Interviewer: How does a binder cover a site where acidic side chains sit beside exposed hydrophobic ones? That is the problem posed by this bacterial polymerase nucleotidyl transferase domain-containing protein.

The target sequence: MVERIKLTELLKEFRTGLETVYGSQLKGLYLFGSYARGEQDEESDVDMLVVVNDFESYYAEIHRTGQLMSDLSLKYSVTLCEVFIKEADWRHGDTPFLMNVRSEAIAA

The starting minibinder: GAAARRRREVASLRQLLHRVLRERLGEEGVDVDDEALRRFAGERADREADRPGLTAEEVKRRLMRRVPELVEIAASVAPRR

Computed backbone of the complex, before any changes:
């Protein structure tokens, strides 16, 4: 479990790292899941939705950010989990997951 | 040794999670690219297994508890066939 002050530091550092990788293609970054709801425990992941303008391969984005994810997870002793989504899908998608995330997400 | 055993355990967990997610998505009529789904499952299993202090059984239990959420995530973000 990460303390609230350290969570804020983690999210700021993550955003800075993503801005380095994506520049203007980064369209949003949102905390969701148990940490966004205040329901986290010792086993909870820090779940982040990463909104990017567009991409061709989901797994290329995972690879592109792998070092950043690993470094931050180690530094803050948490499991940091990212979910990528294209901006158009974030704006217009109507799946149960996306509707749930929109209802609880906190902009980082 | 212990490291080799752990690697085999994690490989089994990747395969199990992939199969479970594929079955659940199939039941819902969601046609996700299978290679993409395999990589999705593998990445999630690896991440969970990297938490220190967890036995393979504890990792499996935690992954299985997240399956409903993982199905919904995969359906929303994984490439479609």
């Amino acid at each position: 479990m990460v303390e609230r002050i350290k969570l804020t530091e983690l999210l700021k550092e993550f955003r800075t790292g993503l801005e380095t990788v994506y520049g203007s293609q980064l369209k949003g970054l949102y905390l969701f899941g148990s940490y966004a709801r205040g329901e986290q425990d010792e086993e909870s992941d820090v779940d982040m939705l990463v909104v990017v303008n567009d991409f061709e391969s989901y797994y290329a984005e995972i690879h592109r950010t792998g070092q950043l994810m690993s470094d931050l997870s180690l530094k803050y002793s948490v499991t940091l989990c990212e979910v990528f989504i294209k901006e158009a899908d974030w704006r217009h998608g109507d799946t149960p997951f996306l509707m749930n995330v929109r209802s609880e997400a906190i902009a980082a | 040794g212990a490291a080799a055993r752990r690697r085999r355990e994690v490989a089994s967990l990747r395969q199990l999670l992939h199969r479970v997610l594929r079955e659940r998505l199939g039941e819902e009529g969601v046609d996700v690219d299978d290679e993409a789904l395999r990589r999705f499952a593998g990445e999630r299993a690896d991440r969970e297994a990297d938490r220190p202090g967890l036995t393979a059984e504890e990792v499996k239990r935690r992954l299985m508890r997240r399956v409903p959420e993982l199905v919904e995530i995969a359906a929303s973000v994984a490439p479609r066939r």

Designer: Burying hydrophobic surface generally helps, but nearby charges need water or suitable partners. Every structure and binding effect here is computed from a model's view of the interface, not measured. Each variant is compared with the baseline, the best design so far.

Interviewer: What happens with binder Leu37 to Gln, Glu43 to Pro, Arg44 to Val and Arg47 to Leu, all in helix 2?

Designer: Binder Glu43 rests against target Ile62, the arginines graze the target, and Leu37 has no lasting contact. This variant is predicted to bind more weakly, with no reliable placement. Proline may disrupt the helix, but its effect isn't isolated.

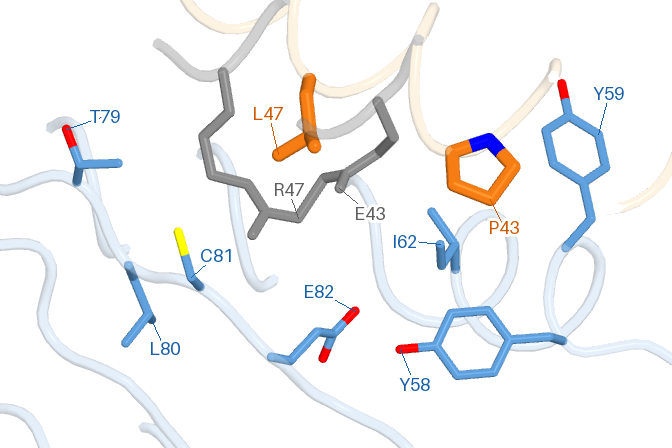
Binder Arg47 to Leu and Glu43 to Pro, old side chains gray and new ones orange, with target Ile62, Cys81 and Glu82 in blue. Each close-up shows one of several predicted models, with close polar atoms joined by dashes; a bond that most other predictions lack is treated as absent in the text.

Interviewer: And binder Leu37 to Val, Arg51 to Tyr, Glu72 to Phe and Ile73 to Phe?

Designer: Loop residue Arg51 hydrogen-bonds to target Thr79 and the Glu42 backbone. In helix 3, Ile73 meets target Val83 and Phe97, and Glu72 grazes the latter. The modelled interface deteriorates. No dependable pose emerges, so contacts can't explain why.

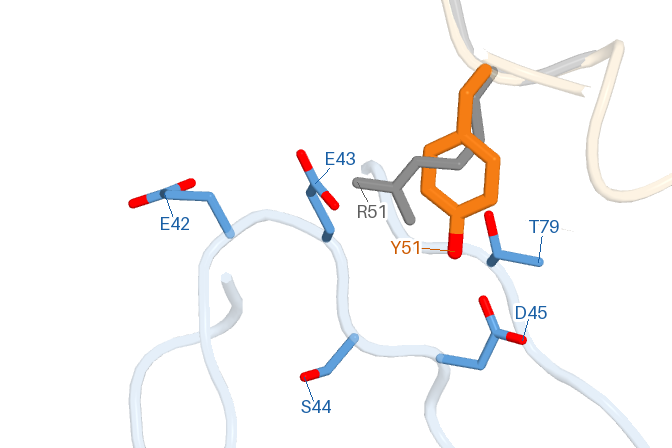
Binder Arg51 to Tyr, overlaid on the earlier pose, with target Glu42 and Thr79.

Interviewer: What about binder Glu43 to Asn alone, where it touches target Ile62?

Designer: It is predicted to bind far more tightly and becomes the baseline. Asn43 keeps that contact and hydrogen-bonds to target Glu82, so an amide probably suits this acidic neighbor better than another acid does. Binder Arg47 also gains a hydrogen bond to target Ser70.

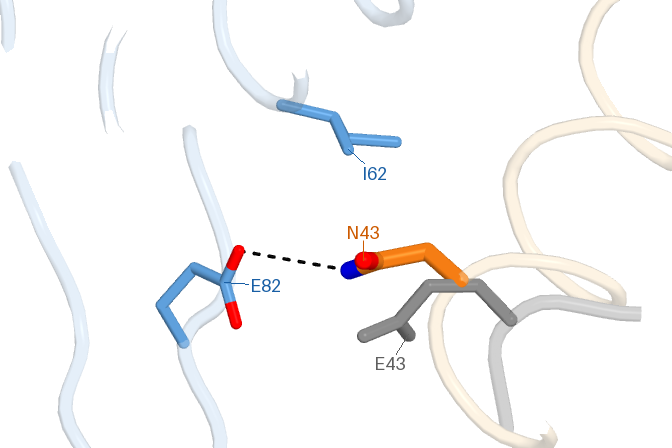
Binder Glu43 to Asn, with target Ile62 and Glu82.

Interviewer: In helix 3, binder Arg62 lies against the target's Glu43. What does Arg62 to Met do?

Designer: The modelled interface deteriorates. Methionine preserves the contact, which suggests that positive charge matters here, though binder Arg44 also loses a salt bridge to target Asp47.

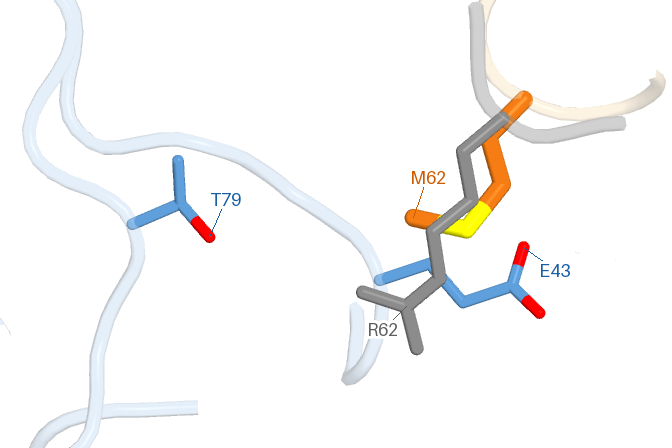
Binder Arg62 to Met, with target Glu43 and Thr79.

Interviewer: Binder Glu48, in helix 2, sits near target Asp45. How does Glu48 to Ser fare?

Designer: The modelled interface improves greatly, and serine is carried forward. It only brushes target Thr79, so the likely benefit is relief from repulsion between acids. Nearby, binder Asp50, Arg51 and Pro52 settle against target Ser70, Ser77 and Leu74, respectively.

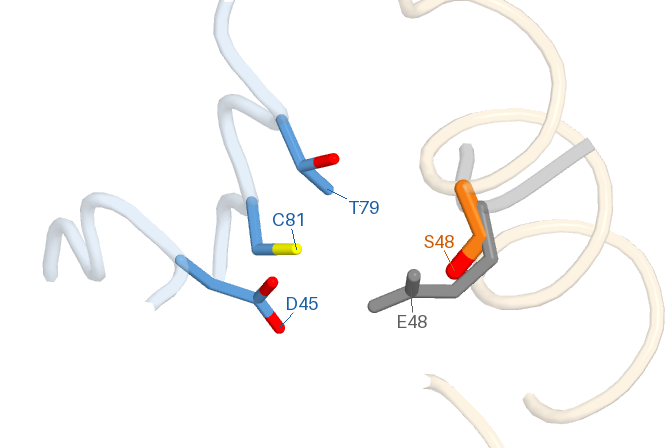
Binder Glu48 to Ser, with target Asp45 and Thr79.

Interviewer: Binder Arg47 now leans on target Met69 and hydrogen-bonds to Ser70. What about Arg47 to Gly?

Designer: That variant is predicted to bind far more weakly. Glycine just grazes target Thr79, and binder Asp50 loses its hold on Ser70 too. Both lost reach and a less stable helix could contribute.

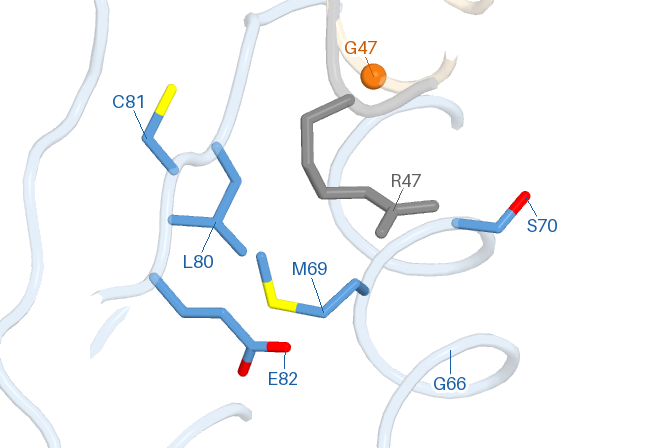
Binder Arg47 to Gly, with target Met69 and Ser70.

Interviewer: And binder Arg62 to Glu, at the contact with target Glu43?

Designer: The modelled interface deteriorates sharply. The new acid hardly reaches target Glu43, which also loses its salt bridges to binder Arg61 and Arg65. Repulsion would explain why this costs more than neutral methionine.

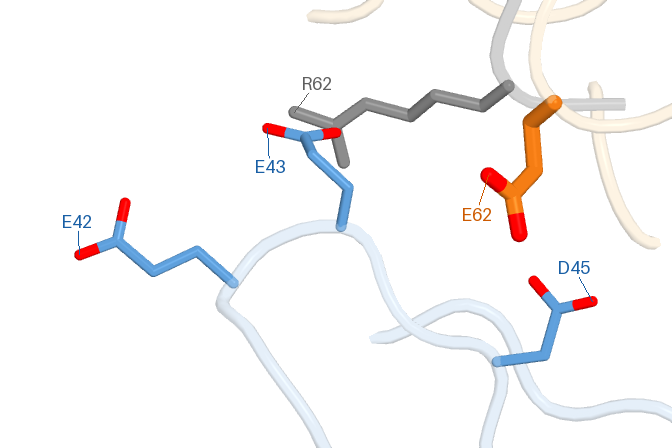
Binder Arg62 to Glu, with target Glu42, Glu43 and Asp45.

Interviewer: Binder Asn43 touches target Ile62 and bonds to Glu82. What follows from Asn43 to Val?

Designer: A large deterioration in the modelled interface. Valine still meets Ile62, but its side chain cannot hydrogen-bond, and binder Arg47 loses its bond to target Ser70. Removing the original charge is apparently insufficient; polarity or shape seems to matter too.

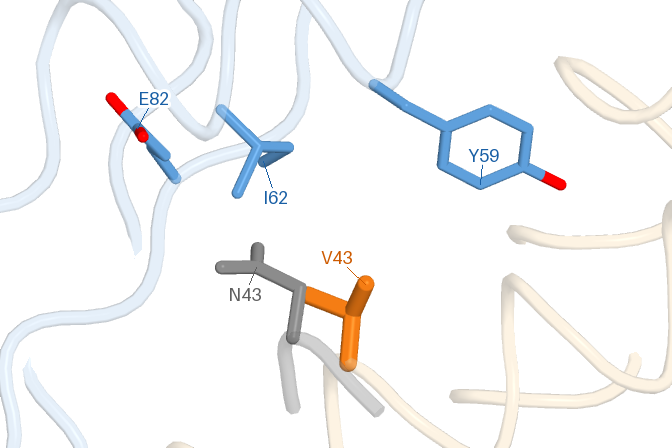
Binder Asn43 to Val, with target Ile62 and Glu82.

Interviewer: In helix 2, binder Arg39 rests on target Tyr59. What about Arg39 to Leu?

Designer: Predicted binding is about the same, so the baseline stays. Leucine also covers Tyr59, suggesting that this contact needs no charge.

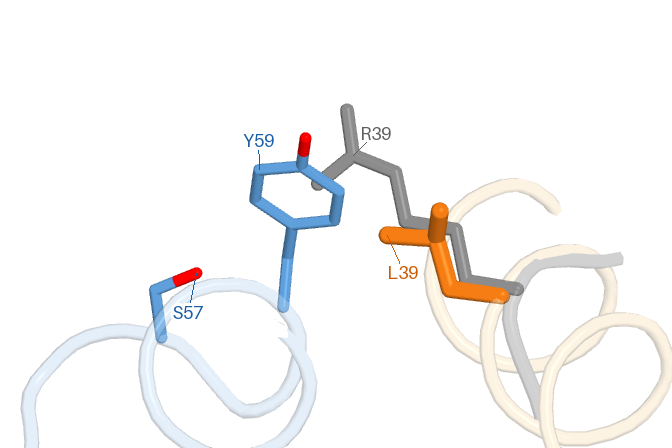
Binder Arg39 to Leu, with target Ser57 and Tyr59.

Interviewer: Binder Arg66, in helix 3, forms salt bridges with target Asp45 and Asp47. How does Arg66 to Leu compare?

Designer: It is predicted to bind much more weakly. Leucine makes only glancing contact with Asp45, and losing the salt bridges is the probable cause.

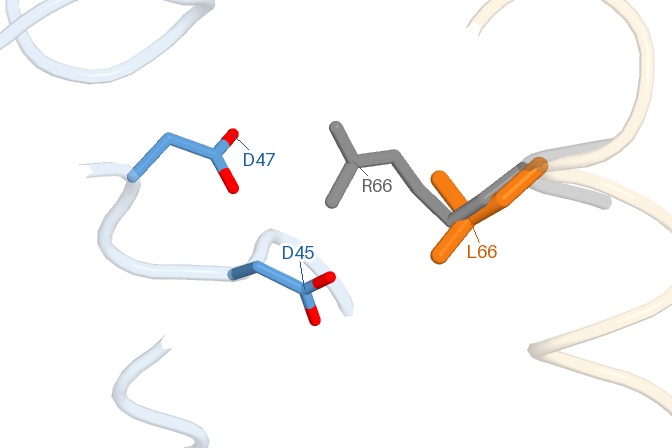
Binder Arg66 to Leu, with target Asp45 and Asp47.

Interviewer: What of binder Arg47 to Lys, where arginine reaches target Met69 and Ser70?

Designer: Here the modelled interface deteriorates greatly. Lysine turns instead to target Cys81, Glu82 and the Leu80 backbone, while binder Asp50 loses target Ser70. Arginine's reach and hydrogen-bonding geometry seem to matter beyond its charge.

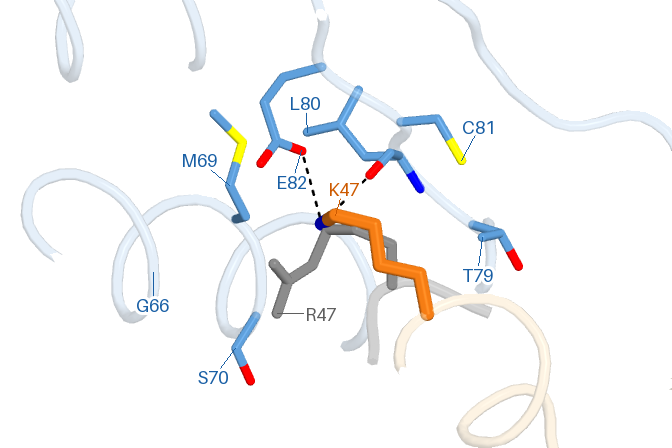
Binder Arg47 to Lys, with target Met69, Ser70, Leu80, Cys81 and Glu82.

Interviewer: And binder Arg66 to Lys, at the bridges to target Asp45 and Asp47?

Designer: Predicted binding is essentially unchanged, and the baseline keeps arginine. Lysine makes the same bridges, so positive charge appears to be the requirement.

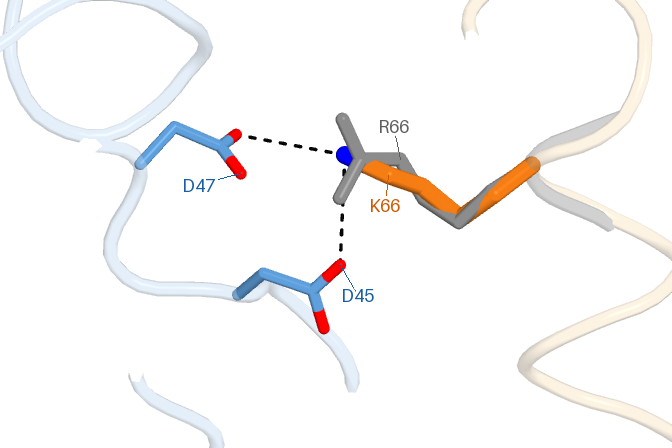
Binder Arg66 to Lys, with target Asp45 and Asp47.

Interviewer: Suppose the binder combines Arg47 to Asn, Pro52 to Leu, Arg61 to Leu and Arg65 to Val?

Designer: Arg47 holds target Met69 and Ser70, loop residue Pro52 touches target Leu74 and Ser77, and the other arginines bridge from helix 3 to target Glu43. The combination is predicted to bind far more weakly. Asn47 meets target Cys81, while the other new residues make no stable contact. Any of these losses could contribute.

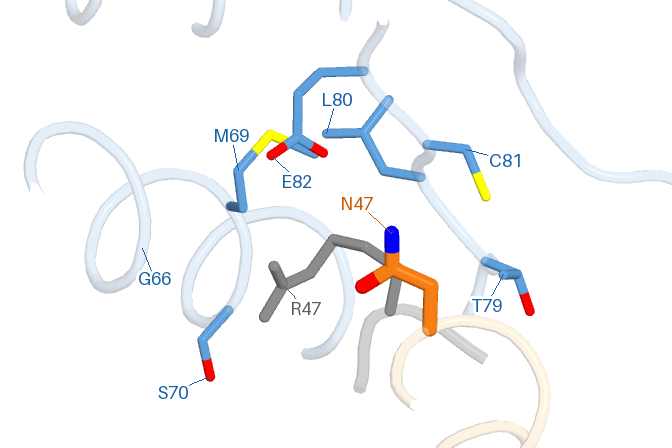
Binder Arg47 to Asn, with target Met69, Ser70 and Cys81.

Interviewer: What about binder Arg39 to Ala, Arg44 to Phe, Asp50 to Glu and Pro52 to Lys?

Designer: In that order, the old residues touch target Tyr59, Cys81, Ser70, and Leu74 with Ser77. The modelled interface improves, and all four substitutions enter the baseline. Ala39 meets target Tyr58 and Tyr59, Phe44 covers target Cys81 and Val83, Glu50 keeps the Ser70 hydrogen bond, and Lys52 skims Leu74. Better hydrophobic packing may outweigh the loss of binder Asn43's bond to target Glu82, but no single substitution can take the credit.

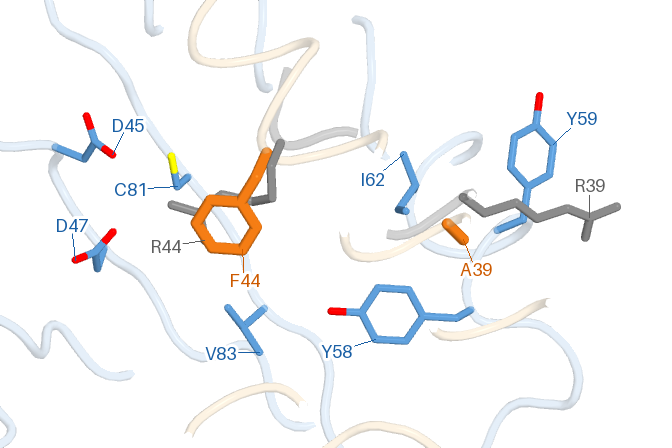
Binder Arg44 to Phe and Arg39 to Ala, with target Tyr58, Tyr59, Cys81 and Val83.

Interviewer: And binder Phe40 to Ser, Glu50 to Phe, Arg65 to Asn and Arg66 to Lys?

Designer: Phe40, in helix 2, sits against target Tyr58 and Val83, Glu50 bonds to target Ser70, and the arginines pair with target acids. The modelled interface deteriorates severely. The binder shifts, bringing Ser40 to target Tyr59 and Ile62, and Phe50 to target Leu74. Asn65 has no lasting partner. Lys66 keeps its bridges and is tolerated alone, so the other substitutions are likelier causes.

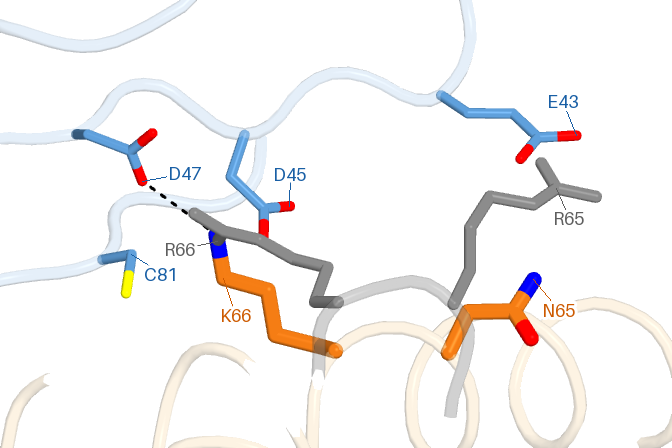
Binder Arg66 to Lys and Arg65 to Asn, with target Glu43, Asp45 and Asp47.

Interviewer: How about binder Gly26 to Ala, Ser48 to Val, Lys60 to Arg and Glu72 to Ala?

Designer: Gly26 in helix 1 and Lys60 in helix 3 lack steady contacts, while Ser48 and Glu72 brush target Thr79 and Phe97. Predicted binding hardly changes, and the baseline stands. The replacements touch lightly at most, probably making them easy to accommodate.

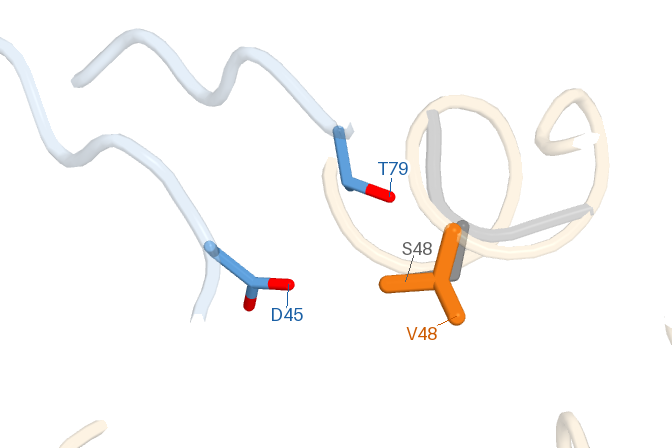
Binder Ser48 to Val, with target Asp45 and Thr79.

Interviewer: What happens with binder Ser48 to Phe, Arg66 to Tyr, Ile73 to Glu and Ser76 to Trp?

Designer: Ser48 skims target Thr79, Arg66 bridges the target aspartates, and Ile73 nestles against target Phe32, Val83 and Phe97. Ser76, in helix 3, bonds to target Thr95 and touches Phe97 and Leu98. This variant is predicted to bind far more weakly, without a trustworthy pose. Lost bridges, buried charge and crowding are all plausible, but can't be separated.

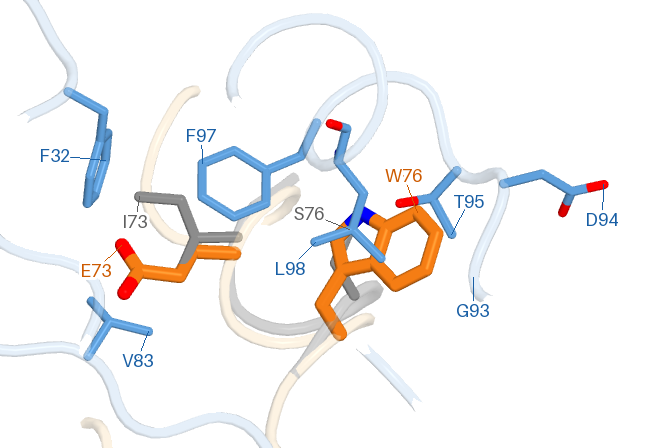
Binder Ser76 to Trp and Ile73 to Glu, overlaid on the earlier pose, with target Phe32, Val83, Thr95 and Phe97.

Interviewer: Binder Val77, in helix 3, contacts target Val83 and Ile85. What does Val77 to Met do?

Designer: The modelled interface is about as good, so valine stays. Methionine reaches target Tyr58 instead, perhaps trading one hydrophobic contact for another.

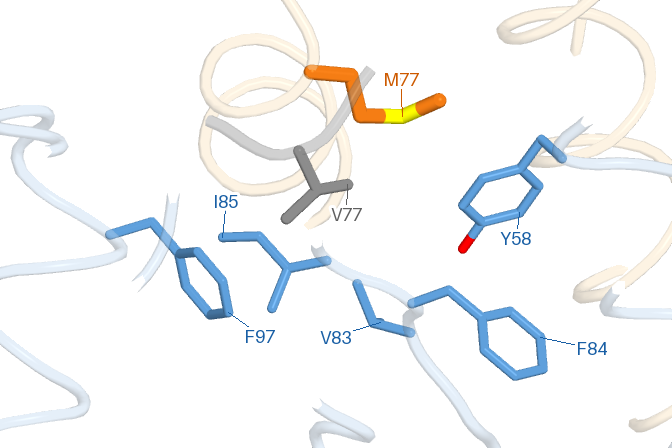
Binder Val77 to Met, with target Tyr58, Val83 and Ile85.

Interviewer: Which design ranks best overall?

Designer: The binder carrying Arg39 to Ala, Glu43 to Asn, Arg44 to Phe, Glu48 to Ser, Asp50 to Glu and Pro52 to Lys. It is predicted to bind far more tightly than the start, with a confidently modelled interface.

Its sequence: GAAARRRREVASLRQLLHRVLRERLGEEGVDVDDEALRAFAGNFADRSAERKGLTAEEVKRRLMRRVPELVEIAASVAPRR

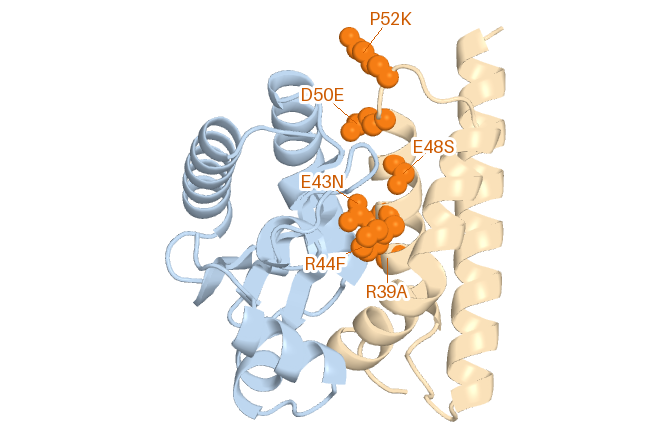
The final complex, with the target pale blue, the binder pale orange and side chains that differ from the start as orange spheres.

Interviewer: So what does this target want from a binder?

Designer: The predictions favor positive charge facing its acids: binder Arg61, Arg62 and Arg65 at target Glu43, and arginine or lysine at position 66 for target Asp45 and Asp47. Binder position 47 prefers arginine over the alternatives tried, joining Glu50 at target Ser70. Position 43 does best with asparagine, although its hydrogen bond doesn't persist, and position 48 with a small neutral residue.

The target's hydrophobic surface, around Tyr58, Val83 and Phe97, is covered by binder Ala39, Phe40, Phe44, Ile73 and Val77, with Ser76 bonding at its edge. Positions 39 and 77 allow some variation, while evidence for the others comes from combined substitutions. The predictions argue against acids at binder positions 43, 48 and 62, against removing the charge at 62 or 66, and, less certainly, against glycine or proline within helix 2.